# Fitting an antibody Fv to the N-terminal strand of RelE

This site on the addiction module toxin RelE, from Actinomycetaceae, asks for several kinds of chemistry at once. An N-terminal strand presents both backbone hydrogen-bonding groups and hydrophobic side chains, with an acidic helix and an arginine-bearing loop nearby. A binder has to cover the greasy surface without leaving polar groups buried and unpaired.

Target sequence: MWIFQFHETGCKAVFKKFAPQQALLEDAITHALNAQLETDFVKTKLASRRTFEGLKVYECRVNTGKLPALRVAFTVRDRTVTVVYLSNHIQKSDFTHEIEAFLK

Starting Fv: VH: EVKLVESGGGLVKPGGSLKLSCAASGFTFSSLAMSWVRQTPEKRLEWVVSITSGGRADYLDSVKGRFTVSRDNARNILYLQMTSLRSEDTAMYFCARNQYLPGSGNFSMDVWGAGTSVTVSS VL: DVLMTQTPLSLPVSLGDQASISCRSSQTLLQPGISLSADWFLQKPGQSPKLLIYKTSIRFSGVPDRFSGSGSGTDFTLKISRVEAEDLGVYYCFQILSPHFTFGGGTKLEIK

Backbone model:
């Protein structure tokens, strides 16, 4: 069973921007990542060539229903999924710039 | 009403085998992860194994290679095949469902069965 | 490798007392920006455990508001503002942060 954690610094801006709905965002992100990992982790793209604490950083787009879609960067170790970065900028080029600055 | 009913416990000798069942009703069993948790005679709770809706399993280290969890999503039954049983496996065995609860961002064991007793003794 | 240490092991109370139960994780090296969380269960005599509190502080459906949970880092607390007879039993904390789930050893809430 997958265990989910959210990195405080990397998630802070999105959670602050959507503060009334942070719990809904966490639920949507967890549900989407669980489905991705259970069905086809192999198709999950890397967010960057850079690593986070020695781990590969994966990315996917998450639909949140009535809230704007997000891009999510995450690592996997054992059964723990750590969401290291969130962005509401869903274009790949914008997200790559943000995540590489964060991982630097 | 969400309900979980365990069965298949009993008395076995060390080295023996048992297969536990957990019959589920009142929810969409095939969409949720499930867990087995045991309670020792000393009343200590130990997580034993979890299985995802897709059949991926994670085990307590001391039972790896001896216990196998499986699920029949068509019949809504969770199984635990136990082999090479040891005296330290003596416990009440509960099944529990793992549910997304509002605002958690994770799973919690929100419904438990009443348990089935396993005694491993000479 | 994570242990959850509960204190006290036994908590004798009079009805109407406030009760406080502590749970500490042995995880000493947390990544900056990662917080632990805990679930709390009550097992009444002759029953299976029932969920009370999840994600440290959220009451499960139907749990009275006299129960509250708090914590940060590795330290978690369950409080009962006014103990009632139906609250008696064994309380377990449970951590979901590590790759393996770990219960505390239990705290028995009982009448003086």
């Amino acid at each position: 069973m997958w265990i989910f954690q959210f990195h405080e610094t990397g998630c802070k801006a999105v959670f602050k921007k959507f503060a009334p709905q942070q719990a809904l965002l966490e639920d949507a992100i967890t549900h989407a990542l669980n489905a991705q990992l259970e069905t086809d982790f192999v198709k999950t793209k890397l967010a960057s060539r850079r690593t986070f604490e020695g781990l590969k950083v994966y990315e996917c787009r998450v639909n949140t229903g009535k809230l704007p879609a997000l891009r999510v960067a995450f690592t996997v170790r054992d059964r723990t999924v750590t969401v290291v970065y969130l962005s509401n900028h869903i274009q790949k080029s914008d997200f790559t710039h943000e995540i590489e600055a964060f991982l630097k | 009403e969400v309900k979980l009913v365990e069965s298949g416990g009993g008395l076995v000798k060390p080295g023996g085998s048992l297969k536990l069942s957990c019959a589920a009703s009142g929810f969409t069993f095939s969409s949720l992860a499930m867990s087995w948790v045991r309670q020792t005679p000393e009343k200590r709770l130990e997580w034993v194994v979890s299985i995802t809706s897709g059949g991926r399993a994670d085990y307590l280290d001391s039972v790896k290679g001896r216990f196998t969890v499986s699920r029949d999503n068509a019949r809504n039954i969770l199984y635990l095949q136990m082999t090479s049983l040891r005296s330290e496996d003596t416990a009440m065995y509960f099944c529990a469902r793992n549910q997304y609860l509002p605002g958690s961002g994770n799973f919690s064991m929100d419904v438990w069965g009443a348990g089935t007793s396993v005694t491993v003794s000479s | 490798d994570v242990l959850m240490t509960q204190t006290p092991l036994s908590l004798p109370v009079s009805l109407g007392d406030q009760a406080s139960i502590s749970c500490r994780s042995s995880q000493t090296l947390l990544q900056p920006g990662i917080s632990l969380s805990a679930d709390w269960f009550l097992q009444k005599p002759g029953q299976s455990p029932k969920l009370l509190i999840y994600k440290t502080s959220i009451r499960f459906s139907g749990v009275p508001d006299r129960f509250s949970g708090s914590g940060s880092g590795t330290d978690f607390t369950l409080k009962i503002s006014r103990v009632e007879a139906e609250d008696l039993g064994v309380y377990y904390c449970f951590q979901i942060l590590s790759p393996h789930f770990t219960f505390g050893g239990g705290t028995k809430l009982e009448i003086k």

All structures and binding effects here are computed from modelled interfaces, and none is measured. Numbering is sequential along each chain. Binder residues are marked VH or VL, and all others belong to the target. Each round modifies the reference, meaning the best design so far.

## CDR-H2, CDR-L1 and the acidic helix

Round 1 combines VH Arg56Tyr/Gly105Ala. In the starting design, VH Arg56 lies against the like-charged target Arg79, and the backbone of VH Gly105 hydrogen-bonds to Asp27 and Thr30. The double substitution is predicted to reduce affinity and is dropped. The model cannot place this variant reliably, so there are no contacts to interpret. Glycine allows close approaches and backbone angles that alanine may not, but either replacement could be responsible.

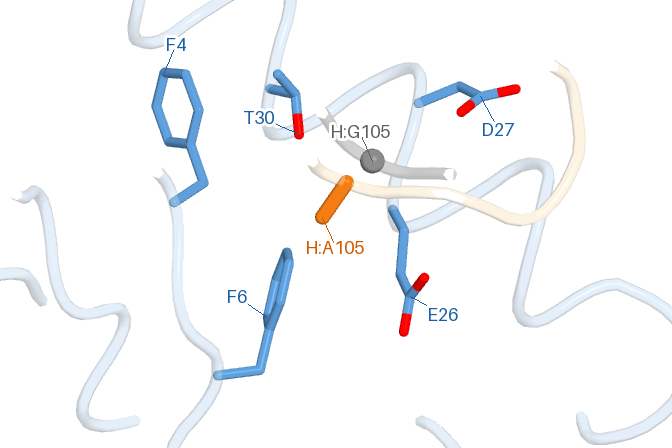
VH Gly105Ala near target Glu26, Asp27 and Thr30, with the old side chain gray, the new one orange and target residues blue, as in all close-ups. The close-ups each come from a single predicted structure, whose polar contacts are dashed; a bond that most other predictions lack is treated as absent in the text.

Round 2 pairs VH Arg56Tyr, again beside Arg79, with VL Ser35Ile, where the serine has no lasting target contact. The modelled hold on the target tightens, and both replacements enter the reference. VL Ile35 forms a backbone-to-backbone hydrogen bond with Phe6 and packs against Phe6, Glu8 and Phe15, while VH Tyr56 rests on Arg79 without repelling it. Elsewhere, VH Tyr100 gains a bond to the Trp2 backbone, VH Thr52 leaves Glu38, and VH Asp58 loses its bond to Met1. Covering an aromatic patch and relieving repulsion could both help, and their shares cannot be separated.

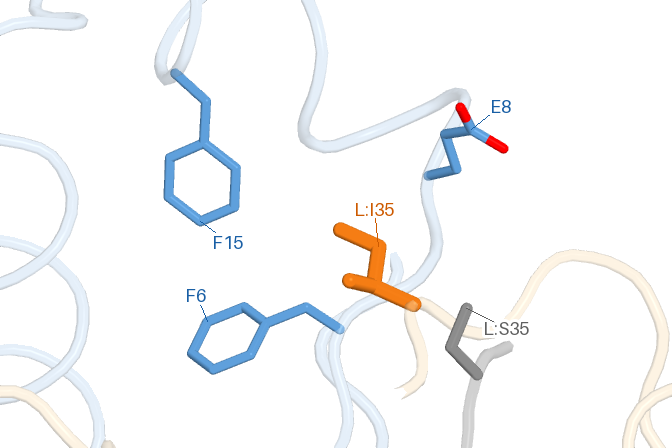
VL Ser35Ile with target Phe6, Glu8 and Phe15.

Round 3 models VH Thr52Asp, at a threonine that now leans on target Met1. It appears to enhance predicted binding and is carried forward. VH Asp52 keeps the Met1 contact and adds a salt bridge to Arg79. Since this replacement stands alone, the gain belongs to it, probably through charge complementarity.

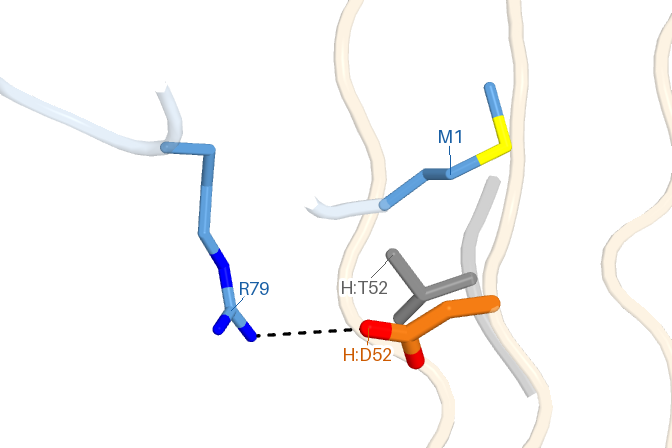
VH Thr52Asp with target Met1 and Arg79.

Round 4 tests VH Tyr56Arg/Gly105Ala, where the tyrosine packs against Arg79 and the glycine backbone bonds to Asp27 and Thr30. The pair lowers predicted affinity and is not kept. VH Arg56 again puts a positive charge beside Arg79, and VH Ala105 touches Thr30 but makes neither hydrogen bond. VH Ala33 and VH Asn98 also slip off Met1. Both replacements are plausible liabilities, although the alanine has now accompanied a predicted loss with either residue at VH 56.

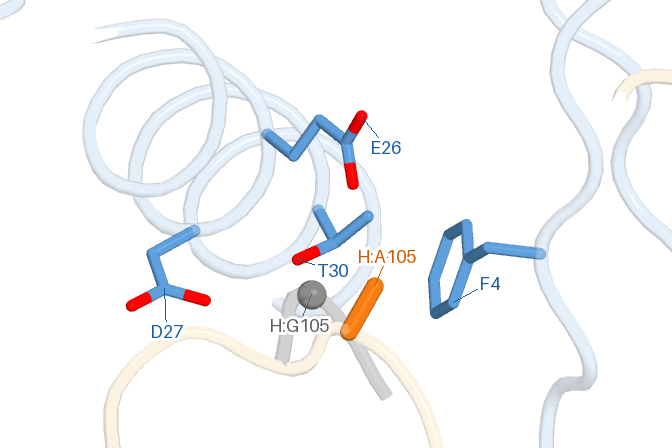
VH Gly105Ala with target Phe4, Glu26, Asp27 and Thr30.

## The CDR3 loops and their neighbours

Round 5 introduces VH Tyr100Arg with VL Phe101Glu. The tyrosine sits against target His31, and the phenylalanine covers Met1 and Ile3. The computed hold loosens greatly, and the reference stands. No dependable binding geometry emerges. Forcing a carboxylate against two hydrophobic side chains is a likely cost, but the arginine's part is unknown.

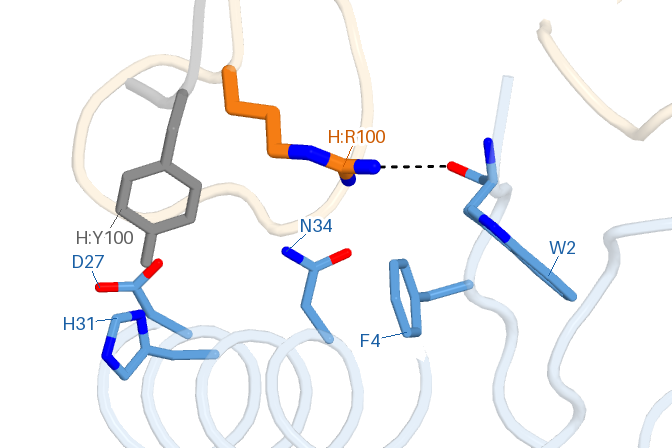
VH Tyr100Arg with target Trp2, Phe4, Asp27, His31 and Asn34.

Round 6 models VH Tyr56Met/Pro102Tyr, at a tyrosine resting on Arg79 and a proline that only grazes Asp27. Predicted binding appears essentially unaffected, so neither is adopted. VH Met56 still packs against Arg79, VH Tyr102 reaches Leu24, and VH Asn98 loses Met1. Unless the effects cancel, VH 56 does not seem to need an aromatic ring.

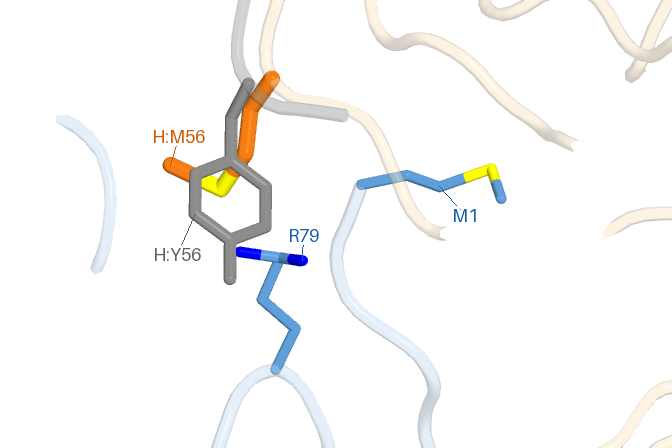
VH Tyr56Met with target Met1 and Arg79.

Round 7 makes VH Ser53Gln, at a serine with no consistent target contact. The substitution is about neutral for predicted affinity and is left out. The longer glutamine finds no regular partner either, which suggests that this position lies outside the working interface.

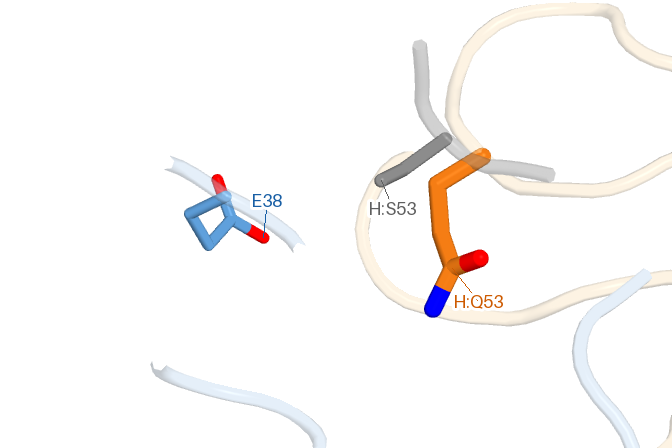
VH Ser53Gln with target Glu38.

Round 8 tests VH Asn106Phe. The asparagine packs against target Phe4 and hydrogen-bonds to its backbone. With this replacement the modelled hold loosens, and the asparagine stays. VH Phe106 contacts Ile3 instead, while VH Gly103 loses its bond to Asp27 and VH Asn98 leaves Met1. A phenyl ring cannot satisfy a backbone polar group, and its bulk probably disturbs the rest of CDR-H3.

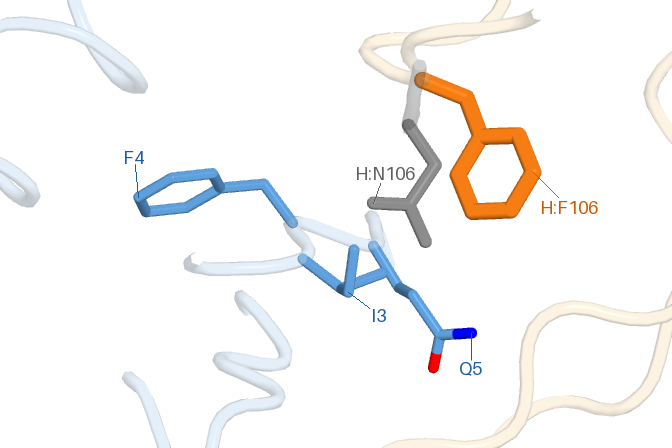
VH Asn106Phe with target Ile3, Phe4 and Gln5, the old binder superimposed on the new pose.

Round 9 models VH Tyr56Asp/Gly103Met. The tyrosine contacts Arg79, and the glycine backbone hydrogen-bonds to Asp27. The combination appears to impair predicted binding and is set aside. VH Asp56 forms a salt bridge with Arg79, which VH Asp58 now also touches. VH Met103 packs against Ala23 and Leu24 but gives up the Asp27 bond. That loss may outweigh the new contacts, or a third aspartate may crowd CDR-H2 with negative charge.

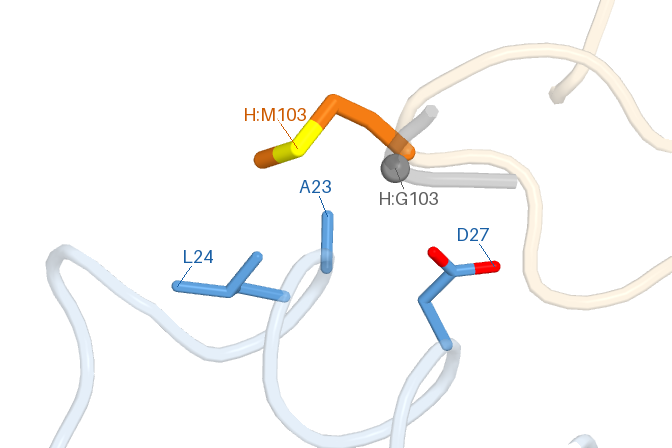
VH Gly103Met with target Ala23, Leu24 and Asp27.

## Around Met1, Ile3 and the rest of the strand

Round 10 makes VL Pro99Phe, at a proline with no persistent target contact in the current reference. The substitution enhances predicted affinity and joins the reference. VL Phe99 packs against Met1, Ile3 and Arg79, although VL Ser98 loses a hydrogen bond to Thr80. A broad ring suits both the aliphatic side chains and the arginine, and this packing likely repays the lost bond.

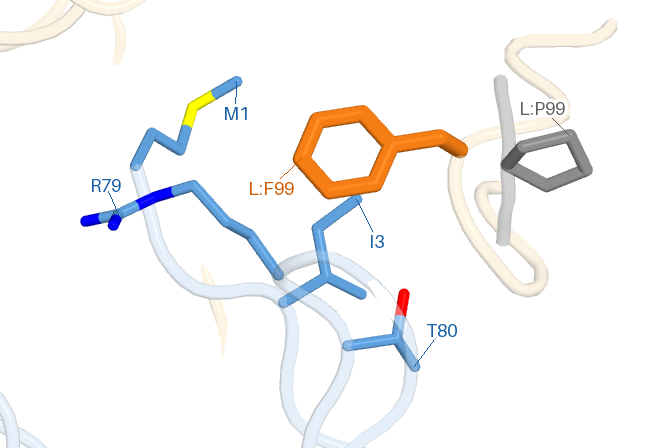
VL Pro99Phe with target Met1, Ile3, Arg79 and Thr80.

Round 11 combines VH Ser50Pro/Pro102Asn, at residues that just brush Met1 and Asp27, respectively. The computed hold is about unchanged, and the reference remains. VH Pro50 and VH Tyr56 gain contact with Met1 as VH Ala33 and VL Phe101 lose it, and VH Asn102 stays marginal to Asp27. The packing around the methionine seems to be redistributed with no net benefit.

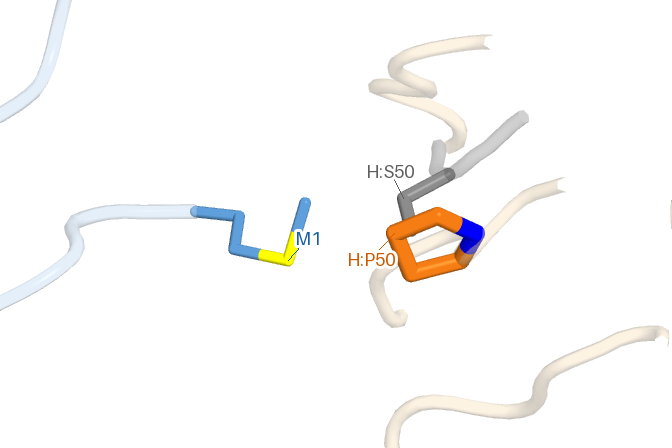
VH Ser50Pro with target Met1.

Round 12 models VH Phe107Tyr with VL Ile35Asn. The phenylalanine contacts Met1 and Ile3, while the isoleucine bonds to the Phe6 backbone and covers Phe6, Glu8 and Phe15. The pair appears to weaken predicted binding and is discarded. VH Tyr107 retains only Met1. VL Asn35 preserves the backbone bond and the Glu8 contact but no longer packs against either target phenylalanine, so lost hydrophobic contact is a reasonable explanation.

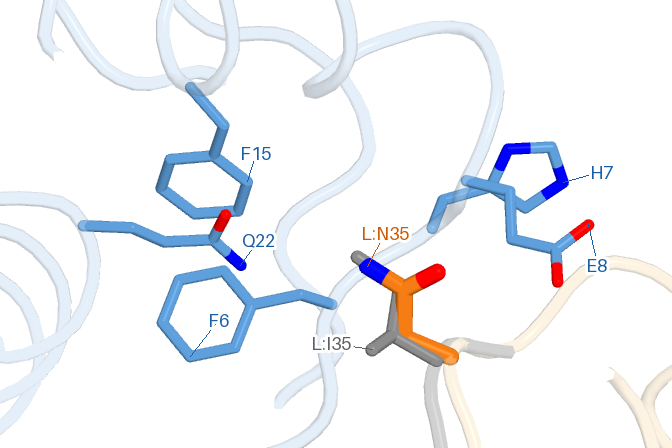
VL Ile35Asn with target Phe6, His7, Glu8, Phe15 and Gln22.

Round 13 repeats VH Phe107Tyr, at the ring contacting Met1 and Ile3, and adds VL Leu97Phe, where the leucine skims Gln5. These substitutions are roughly neutral for predicted affinity and are not retained. VH Tyr107 keeps both contacts this time, VL Phe97 remains peripheral, and VH Tyr100 picks up His31. The apparent tolerance of tyrosine at VH 107 points to VL Ile35Asn as the likelier cause of the preceding loss.

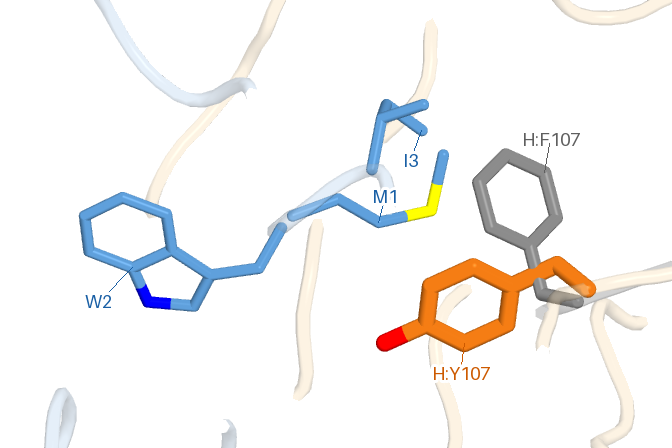
VH Phe107Tyr with target Met1, Trp2 and Ile3.

Round 14 tests VH Asp52Leu. The aspartate packs against Met1, hydrogen-bonds to its backbone and forms a salt bridge with Arg79. The modelled hold loosens, so the aspartate stays. VH Leu52 merely packs against Arg79, and Met1 gains VH Tyr100 as a neighbour while losing VL Phe101. Aspartate has now outperformed both threonine and the similarly sized leucine, which suggests that its carboxylate is what matters.

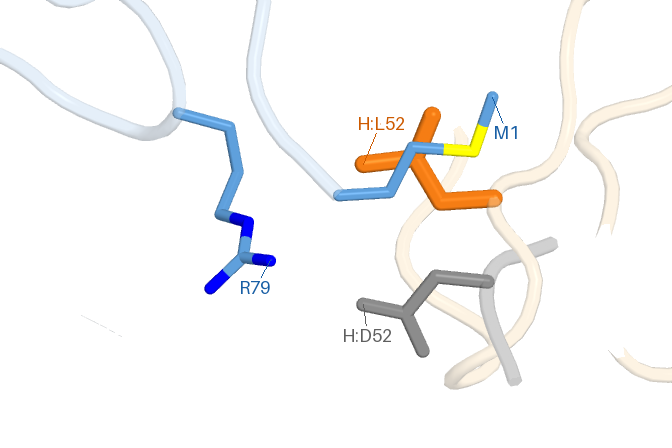
VH Asp52Leu with target Met1 and Arg79.

Round 15 models VL Ser98Ala, at a serine that hydrogen-bonds to Gln5 through both backbone and side chain. It appears to leave predicted binding much the same and is not adopted. VL Ala98 keeps the backbone bond. The hydroxyl probably contributes little, perhaps because water serves Gln5 equally well.

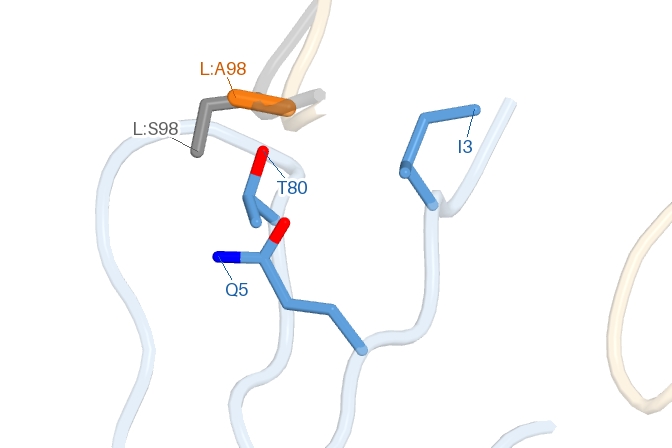
VL Ser98Ala with target Ile3, Gln5 and Thr80.

Round 16 combines VH Tyr100Lys with VL Ser98Gly. The tyrosine here bonds to the Trp2 backbone and packs against Thr30, and the serine bonds to Gln5 as before. The substitutions greatly enhance predicted affinity, and both enter the reference. VH Lys100 has no stable target contact, and VL Gly98 keeps the backbone bond to Gln5. VH Asn106 gains packing against Ile3, while VH Ala33 leaves Met1.

These contacts do not explain so large a gain, and neither replacement is tested alone. Removing the ring or freeing the CDR-L3 backbone may let the loops settle better. Positive charge is an uncertain explanation, since arginine at VH 100 accompanies a large predicted loss in round 5, albeit with a different partner.

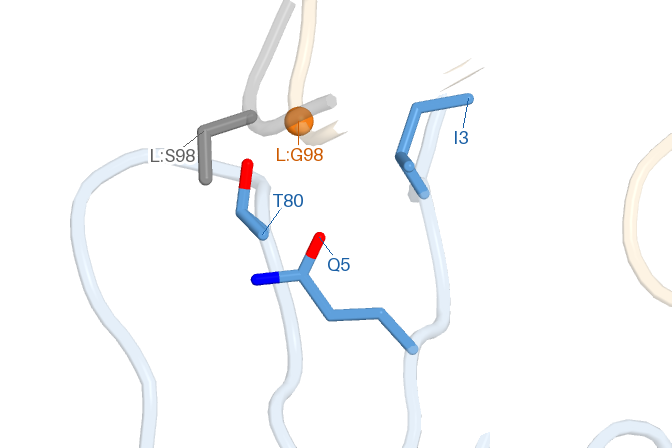
VL Ser98Gly with target Ile3, Gln5 and Thr80.

## The resulting complex

The best design overall comes from round 16 and carries VH Thr52Asp/Arg56Tyr/Tyr100Lys and VL Ser35Ile/Ser98Gly/Pro99Phe. It is predicted to bind far better than the starting Fv, and its interface is modelled with confidence.

Final Fv: VH: EVKLVESGGGLVKPGGSLKLSCAASGFTFSSLAMSWVRQTPEKRLEWVVSIDSGGYADYLDSVKGRFTVSRDNARNILYLQMTSLRSEDTAMYFCARNQKLPGSGNFSMDVWGAGTSVTVSS VL: DVLMTQTPLSLPVSLGDQASISCRSSQTLLQPGIILSADWFLQKPGQSPKLLIYKTSIRFSGVPDRFSGSGSGTDFTLKISRVEAEDLGVYYCFQILGFHFTFGGGTKLEIK

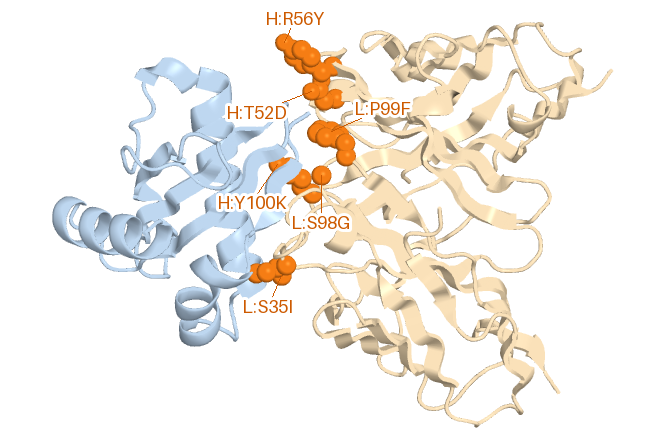
The whole final complex, with the target pale blue, the binder pale orange and side chains that differ from the start as orange spheres.

## What this target wants from a binder

The predictions favor hydrophobic cover at both ends of the target's N-terminal strand. Met1 and Ile3 take aromatic rings from VL Phe99, VL Phe101 and VH 107, where tyrosine also seems acceptable. Phe6 and Phe15 suit a nonpolar side chain such as VL Ile35. Between these patches, the favored designs are held by hydrogen bonds: the VH Asn106 side chain to the Phe4 backbone, the backbone of a small VL 98 to Gln5, and the backbones of VL Gly33 and VL Ile35 to those of Glu8 and Phe6.

Near Arg79, the models prefer aspartate at VH 52 and, less certainly, an uncharged residue at VH 56. In the final model the aspartate bonds to the Met1 backbone without a persistent salt bridge, so its value may extend beyond Arg79. Along the acidic helix, the favored designs keep VH Gly103 and VH Gly105 bonded to Asp27, and VL Lys55 paired with Glu26. VH Lys100 and VL Gly98 are best kept together, because only the pair shows the predicted gain.

The predictions argue against trading the polar groups at VH 52 or VH 106 for hydrophobic bulk. On the weaker evidence of paired replacements, they also discourage side chains at VH 103 and VH 105, and polar or charged residues at VL 35 and VL 101. The replacements tried at VH 53, VH 102 and VL 97 offer no evident benefit.